User: The target is ribose-5-phosphate isomerase from Clostridium: MKQDALDDLLEFVLGINGMSLEDMVDFLRKKENLYMLILIMKDYHFLHDKRVKEILGEHNKNINSTLRKAEEKILINSSFREKYFRIDEKIKKII
The starting binder is a nanobody: EVQLVESGGGVVQPGGSLRLSCVASRIDISSYSVAWYRQTPGNQRDWLATIYRRGGTYYADSVKGRFTVSRDNAKNTVYLQMNSLRPEDTALYYCRDSPYNYWGQGTLVTVSS

In silico complex, binder last:
Amino acid sequence: MKQDALDDLLEFVLGINGMSLEDMVDFLRKKENLYMLILIMKDYHFLHDKRVKEILGEHNKNINSTLRKAEEKILINSSFREKYFRIDEKIKKII
Amino acid sequence: EVQLVESGGGVVQPGGSLRLSCVASRIDISSYSVAWYRQTPGNQRDWLATIYRRGGTYYADSVKGRFTVSRDNAKNTVYLQMNSLRPEDTALYYCRDSPYNYWGQGTLVTVSS
């Protein structure tokens, strides 16, 4: 069995946040974390993957509005935007 | 089914070194990203380092410069070299090849002070 790019991306996200997959539910209750994950998954074309939908759980109900809010935060908040780009730079080196 | 087995733990003095091993069976380790974690009683597991399929490595700030992750494909093994060990590095150490896998038994590192 081979890992794919999504598995690598998920392991990276867990690693930089010091957590395992079981911690993801509590982690995503904070909007900054939810927005960051959704933006990353959208930009790498994984937002509709079954594995990502399972991780997002209840957040799937409002995914379009949540994505809009996350995209607005990238435009307005320079600290959030710089964090996104630093993470994205690292992801490009692993996938 | 358990695919990775941790070993190499032991008792070491502060400032000492240890090398942990993560030996794969039934899979080819070169096709997997492998992450190291540690856990102390009553706490969540802390991520330490990952080596990715393409060879890139990343480290938690708490261990950067002291710990090195590496892979030996011929031995189907990933290593964690731990230098300048401190009492706070005392923990049960785990390796993992997927965010979806269950945890193994781990290997215990004790740094006596």
Where is the site?

Expert: Numbering each chain sequentially, it covers the target's helical residues D4, D7, D8, E11, F12, L14, G15, I16, E89, K90, K93 and I94, plus loop residues G18, M19, S20 and I95. All structures and binding outcomes here are computed, not measured. Each mutant is made from and compared with the reference, the best design so far.

User: What is the expected affinity change for G56→V with S98→R?

Expert: A large predicted increase, making this the reference. In CDR2, glycine had no steady contact, while valine packs against target K93 and I94. In CDR3, serine only grazed the target, while arginine hydrogen-bonds to the backbone of target M1. Either edit could be responsible.

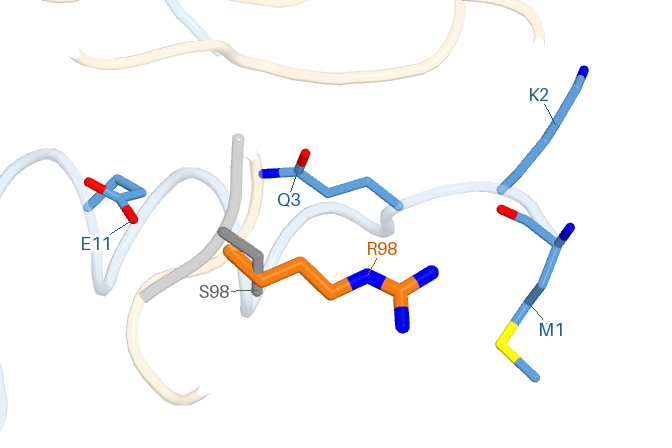
S98→R near target M1, Q3 and E11, with the old side chain gray, the new one orange and target residues blue. The close-ups each come from a single predicted structure, whose polar contacts are dashed; a bond that most other predictions lack is treated as absent in the text.

User: Is complex formation favoured by Y32→T with R54→K?

Expert: Favoured, in the prediction, and both edits carry forward. CDR1's position 32 gives up its contacts with target M1, K2 and Q3, suggesting they are dispensable. In CDR2, arginine packed against target I95, whereas lysine hydrogen-bonds to its backbone.

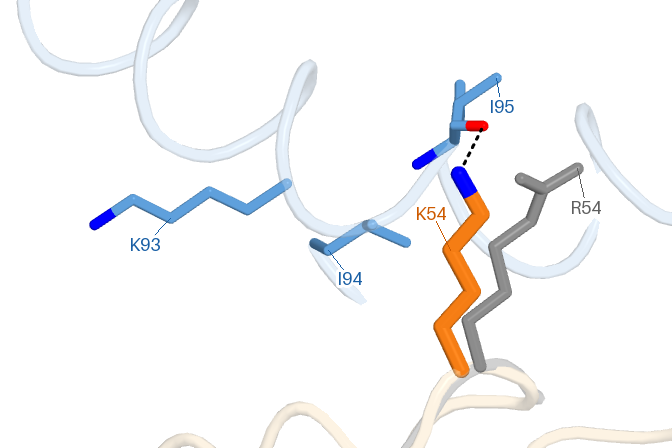
R54→K beside target K93, I94 and I95.

User: Does R96→Y with Y100→Q reduce the binder's hold?

Expert: Yes, the modelled hold is reduced, so the reference stays. Both edits cost CDR3 contacts. Uncharged tyrosine cannot keep arginine's salt bridge with target E11, and polar glutamine loses the ring's packing against target L10, L21 and R51.

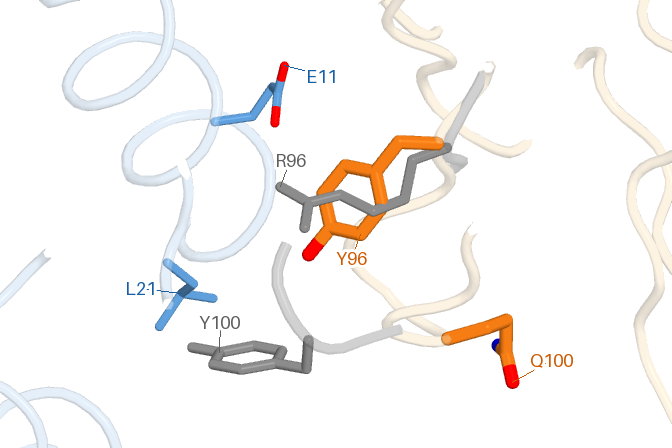
R96→Y and Y100→Q near target E11 and L21, with the old binder overlaid on the new pose.

User: Is R98→V a favourable change?

Expert: Yes, it is predicted to be favourable and becomes the reference. Arginine lay against target D7, while valine packs on E11, L14 and G15, where a compact hydrophobic group seems to fit. The binder shifts: its S33 switches its hydrogen bond from target D8 to E11, and framework Y37 switches from E11 to the G15 backbone.

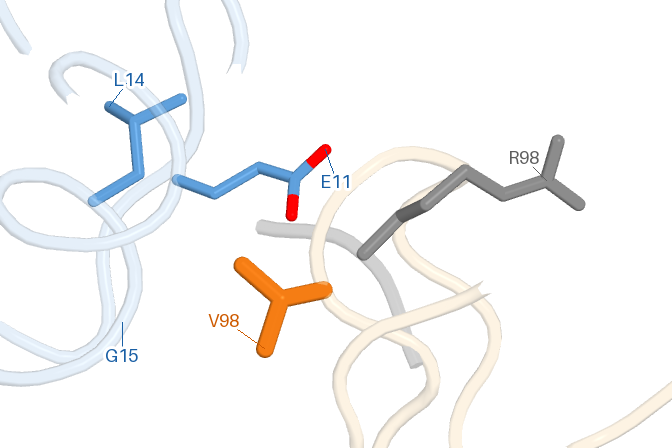
R98→V by target E11, L14 and G15, with the old binder overlaid on the new pose.

User: How should affinity change with Y58→K?

Expert: A large decrease is expected, and the reference stays. This CDR2 tyrosine packs against target F12, K90 and I94 and hydrogen-bonds to the K90 backbone. The mutant has no reliable placement, plausibly because lysine cannot replace the ring's broad surface.

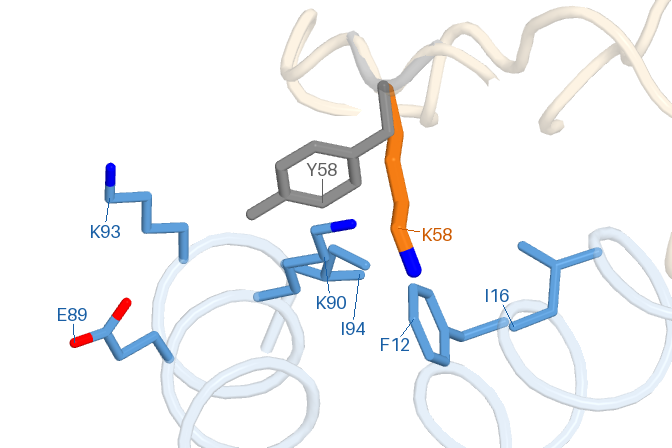
Y58→K overlaid on the reference pose, near target F12, K90 and I94.

User: Do Y58→D and R96→W favour or disfavour the complex?

Expert: They strongly disfavour it in the prediction, so neither is kept. Aspartate loses the tyrosine's contacts and only brushes target I16. Binder R96, which now hydrogen-bonds to the backbone of target L14 and M19, gives way to a tryptophan packing on L14 and L21, and the pose moves.

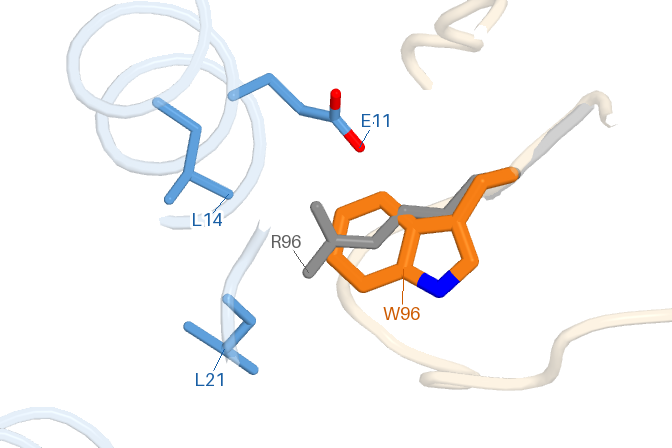
R96→W near target E11, L14 and L21, with the old binder overlaid on the new pose.

User: Does P99→K loosen the hold?

Expert: No, the predicted hold becomes firmer, and this is the new reference. Like proline, the CDR3 lysine packs on target E11, but it adds a salt bridge with D7. Positive charge probably suits this acidic helix face. Binder S33 also gains packing and a backbone hydrogen bond with target E11.

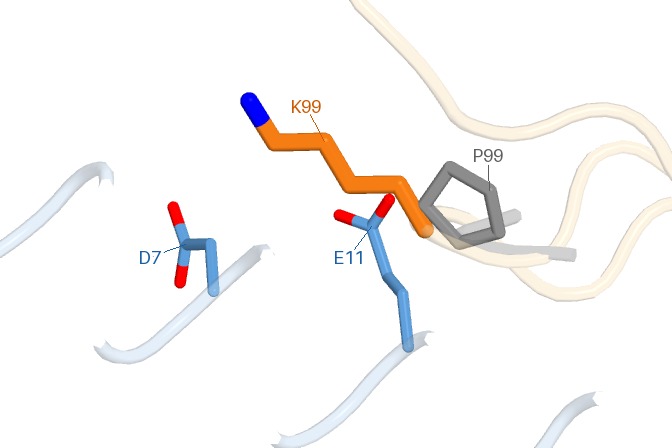
P99→K beside target D7 and E11.

User: Is V98→S with K99→P good for binding?

Expert: No, it is computed to be highly unfavourable and is dropped. Restoring these starting residues removes valine's packing and lysine's salt bridge with target D7, although proline touches target L14. The binder shifts, and its S33 leaves target E11 for D8.

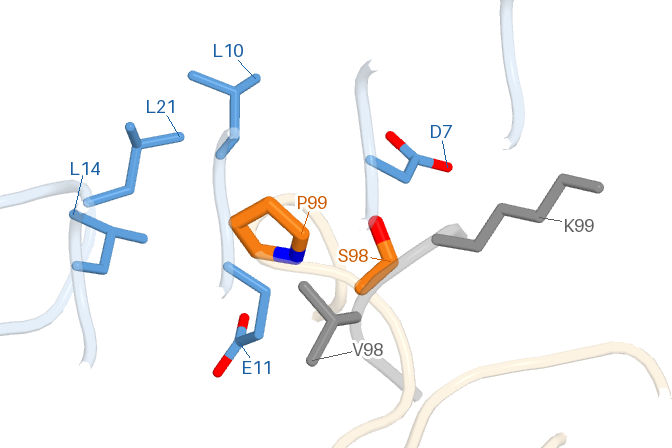
V98→S and K99→P near target D7, E11 and L14, with the old binder overlaid on the new pose.

User: What happens to affinity with S33→K and K99→I?

Expert: It is predicted to fall sharply, so the reference stands. No dependable pose emerges, leaving the cause uncertain. Lysine may be too long for CDR1 serine's close fit against target E11, and isoleucine cannot form the salt bridge with target D7.

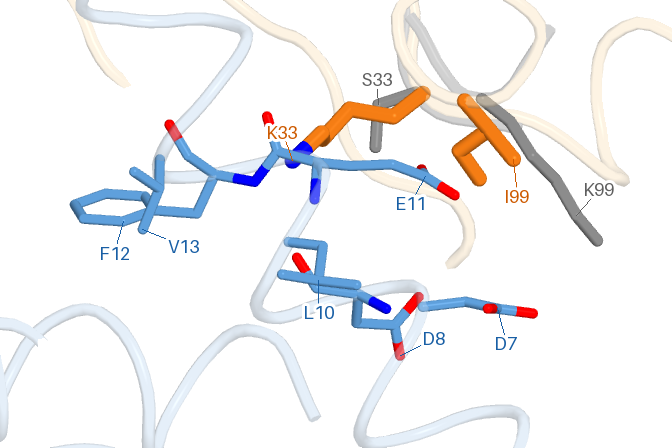
S33→K and K99→I overlaid on the reference pose, near target D7, D8 and E11.

User: Is complex formation helped by N101→V?

Expert: It is disfavoured in the model, and the edit is dropped. The CDR3 asparagine hardly touches target S20. Valine packs on target L21, and framework R45 gains a salt bridge with target E22. But the pose shifts and binder S33 loses target E11, which may outweigh those gains.

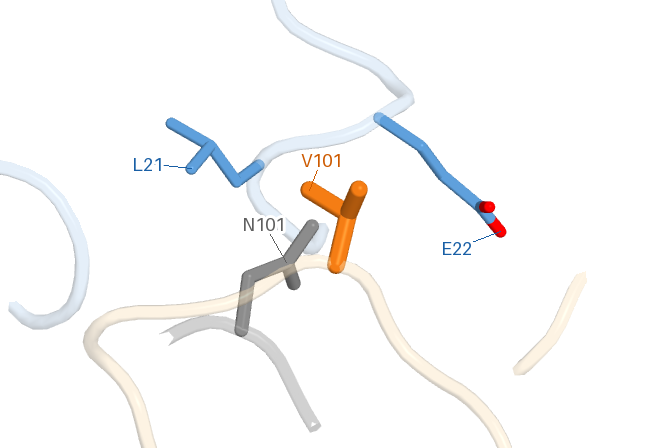
N101→V near target L21 and E22, with the old binder overlaid on the new pose.

User: Does R96→K weaken the grip?

Expert: Yes, the predicted grip is far weaker, and arginine stays. Lysine forms a salt bridge with target E11 but loses the backbone hydrogen bonds to L14 and M19. The binder shifts, and its S33 again leaves target E11. Arginine's branched array of hydrogen-bond donors seems to matter beyond its charge.

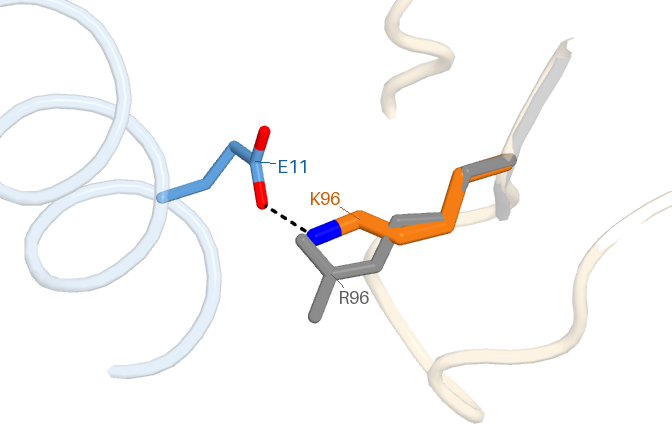
R96→K beside target E11, with the old binder overlaid on the new pose.

User: Is Y52→V with N101→I favourable?

Expert: No, it is predicted to be very unfavourable, and neither edit is kept. The mutant cannot be placed with confidence. Valine may be too short to match CDR2 tyrosine's packing on target F12 and I94, but 101 could also contribute, since valine there was unfavourable alone.

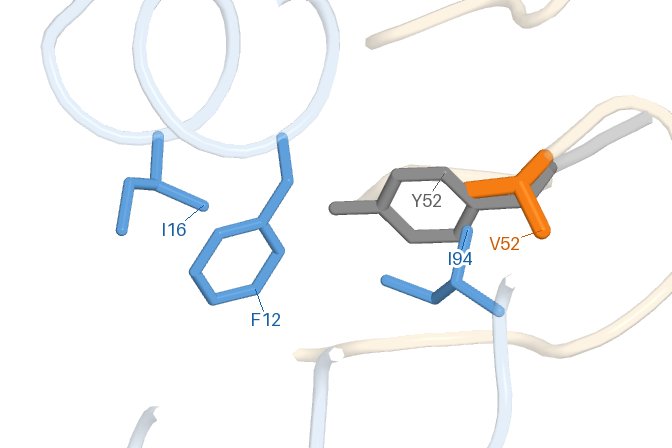
Y52→V overlaid on the reference pose, near target F12, I16 and I94.

User: What affinity change is expected from Y58→D with N101→Y?

Expert: A large predicted decrease, leaving the reference unchanged. Aspartate forms a salt bridge with target K90 but loses F12 and I94. The new tyrosine packs on target S20, which asparagine only skimmed, and the pose moves. A charge pair seems a poor substitute for the ring at 58, though the edits are not separated.

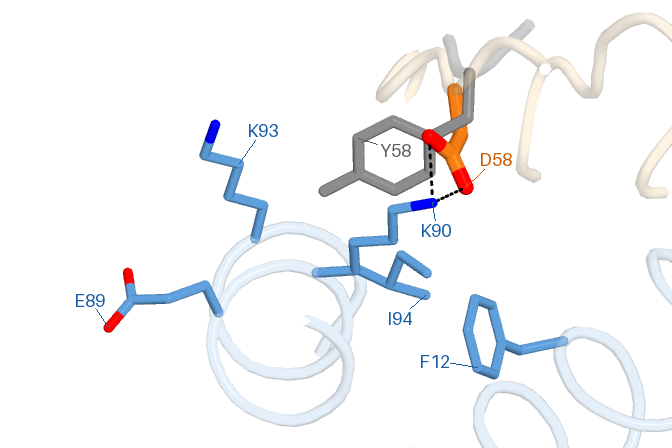
Y58→D near target F12, K90 and I94.

User: Do Y58→V and V98→Y favour the complex?

Expert: They heavily disfavour it in the model and are dropped. Valine at 58 keeps only target F12. Tyrosine at 98 lies on target D7, L10 and E11, giving up L14 and G15, perhaps because it is too bulky. The binder shifts, and its S33 loses target E11.

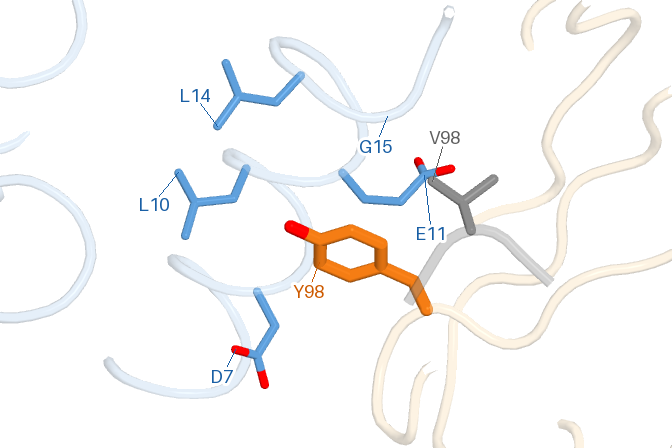
V98→Y near target D7, L10, E11, L14 and G15.

User: Does S33→R with K54→Y reduce the hold?

Expert: Yes, the predicted hold is greatly reduced, so the reference remains. There is no trustworthy pose to explain why. Arginine may crowd target E11 where serine fitted, or tyrosine may disrupt lysine's packing and hydrogen bond with target I95.

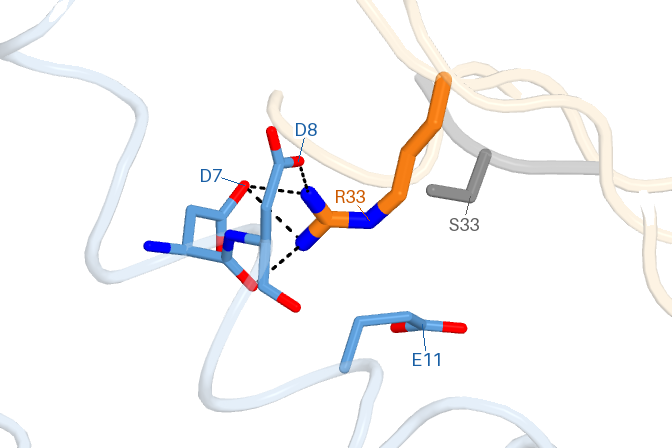
S33→R overlaid on the reference pose, near target D7, D8 and E11.

User: Is Y52→F with R96→K a favourable change?

Expert: No, it is computed to be highly unfavourable and is not kept. Phenylalanine retains target F12 and I94 and adds D8. Lysine again trades the backbone hydrogen bonds for target E11, with the same kind of shift. R96→K alone caused a large drop, so phenylalanine need not be at fault.

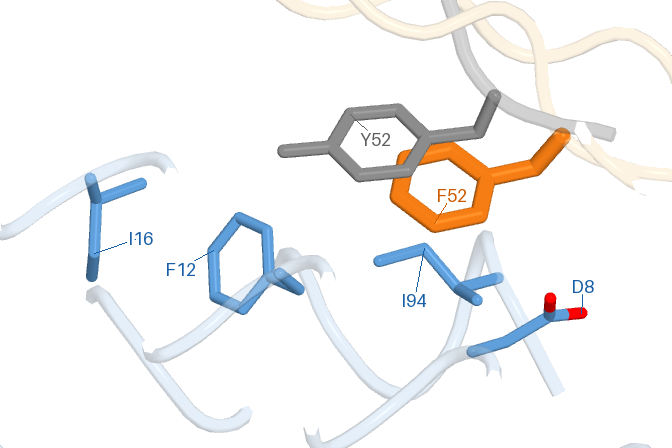
Y52→F near target D8, F12, I16 and I94.

User: Which design is best overall?

Expert: The reference reached with P99→K: EVQLVESGGGVVQPGGSLRLSCVASRIDISSTSVAWYRQTPGNQRDWLATIYRKGVTYYADSVKGRFTVSRDNAKNTVYLQMNSLRPEDTALYYCRDVKYNYWGQGTLVTVSS
It carries Y32→T, R54→K, G56→V, S98→V and P99→K. It is predicted to bind far better than the start, with a confidently modelled interface.

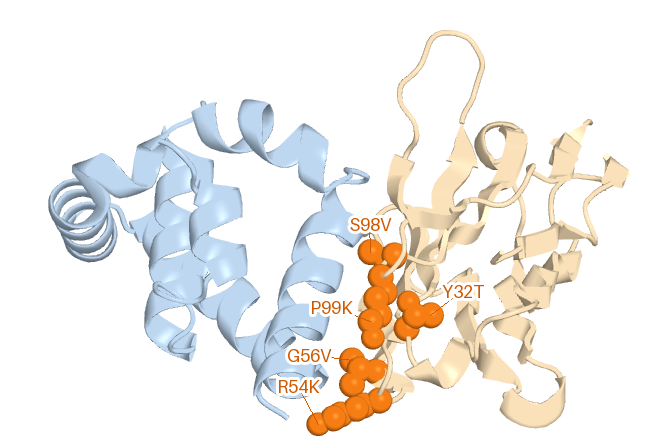
The final complex, with the target pale blue, the binder pale orange and side chains that differ from the start as orange spheres.

User: What does this target want from a binder?

Expert: The predictions favour aromatic rings at binder 58 and probably 52 over target F12 and I94, with V56 packing alongside and K54 reaching the target's I95 backbone. Along the acidic helix, they favour binder R53 and K99 pairing with target D8 and D7, a small polar residue at 33 against target E11, and compact, hydrophobic V98 against target L14 and G15. Binder 96 appears to need arginine for the target's L14 and M19 backbone, while framework Y37 and W47 meet target G15 and I16.

They argue against losing the ring at 58 or replacing R96, even with lysine. Long side chains at 33 and hydrophobic ones at 101 also look risky, though most were tried only in pairs. A new contact or salt bridge is no guarantee: every mutant that pulled binder S33 off target E11 is predicted to bind worse.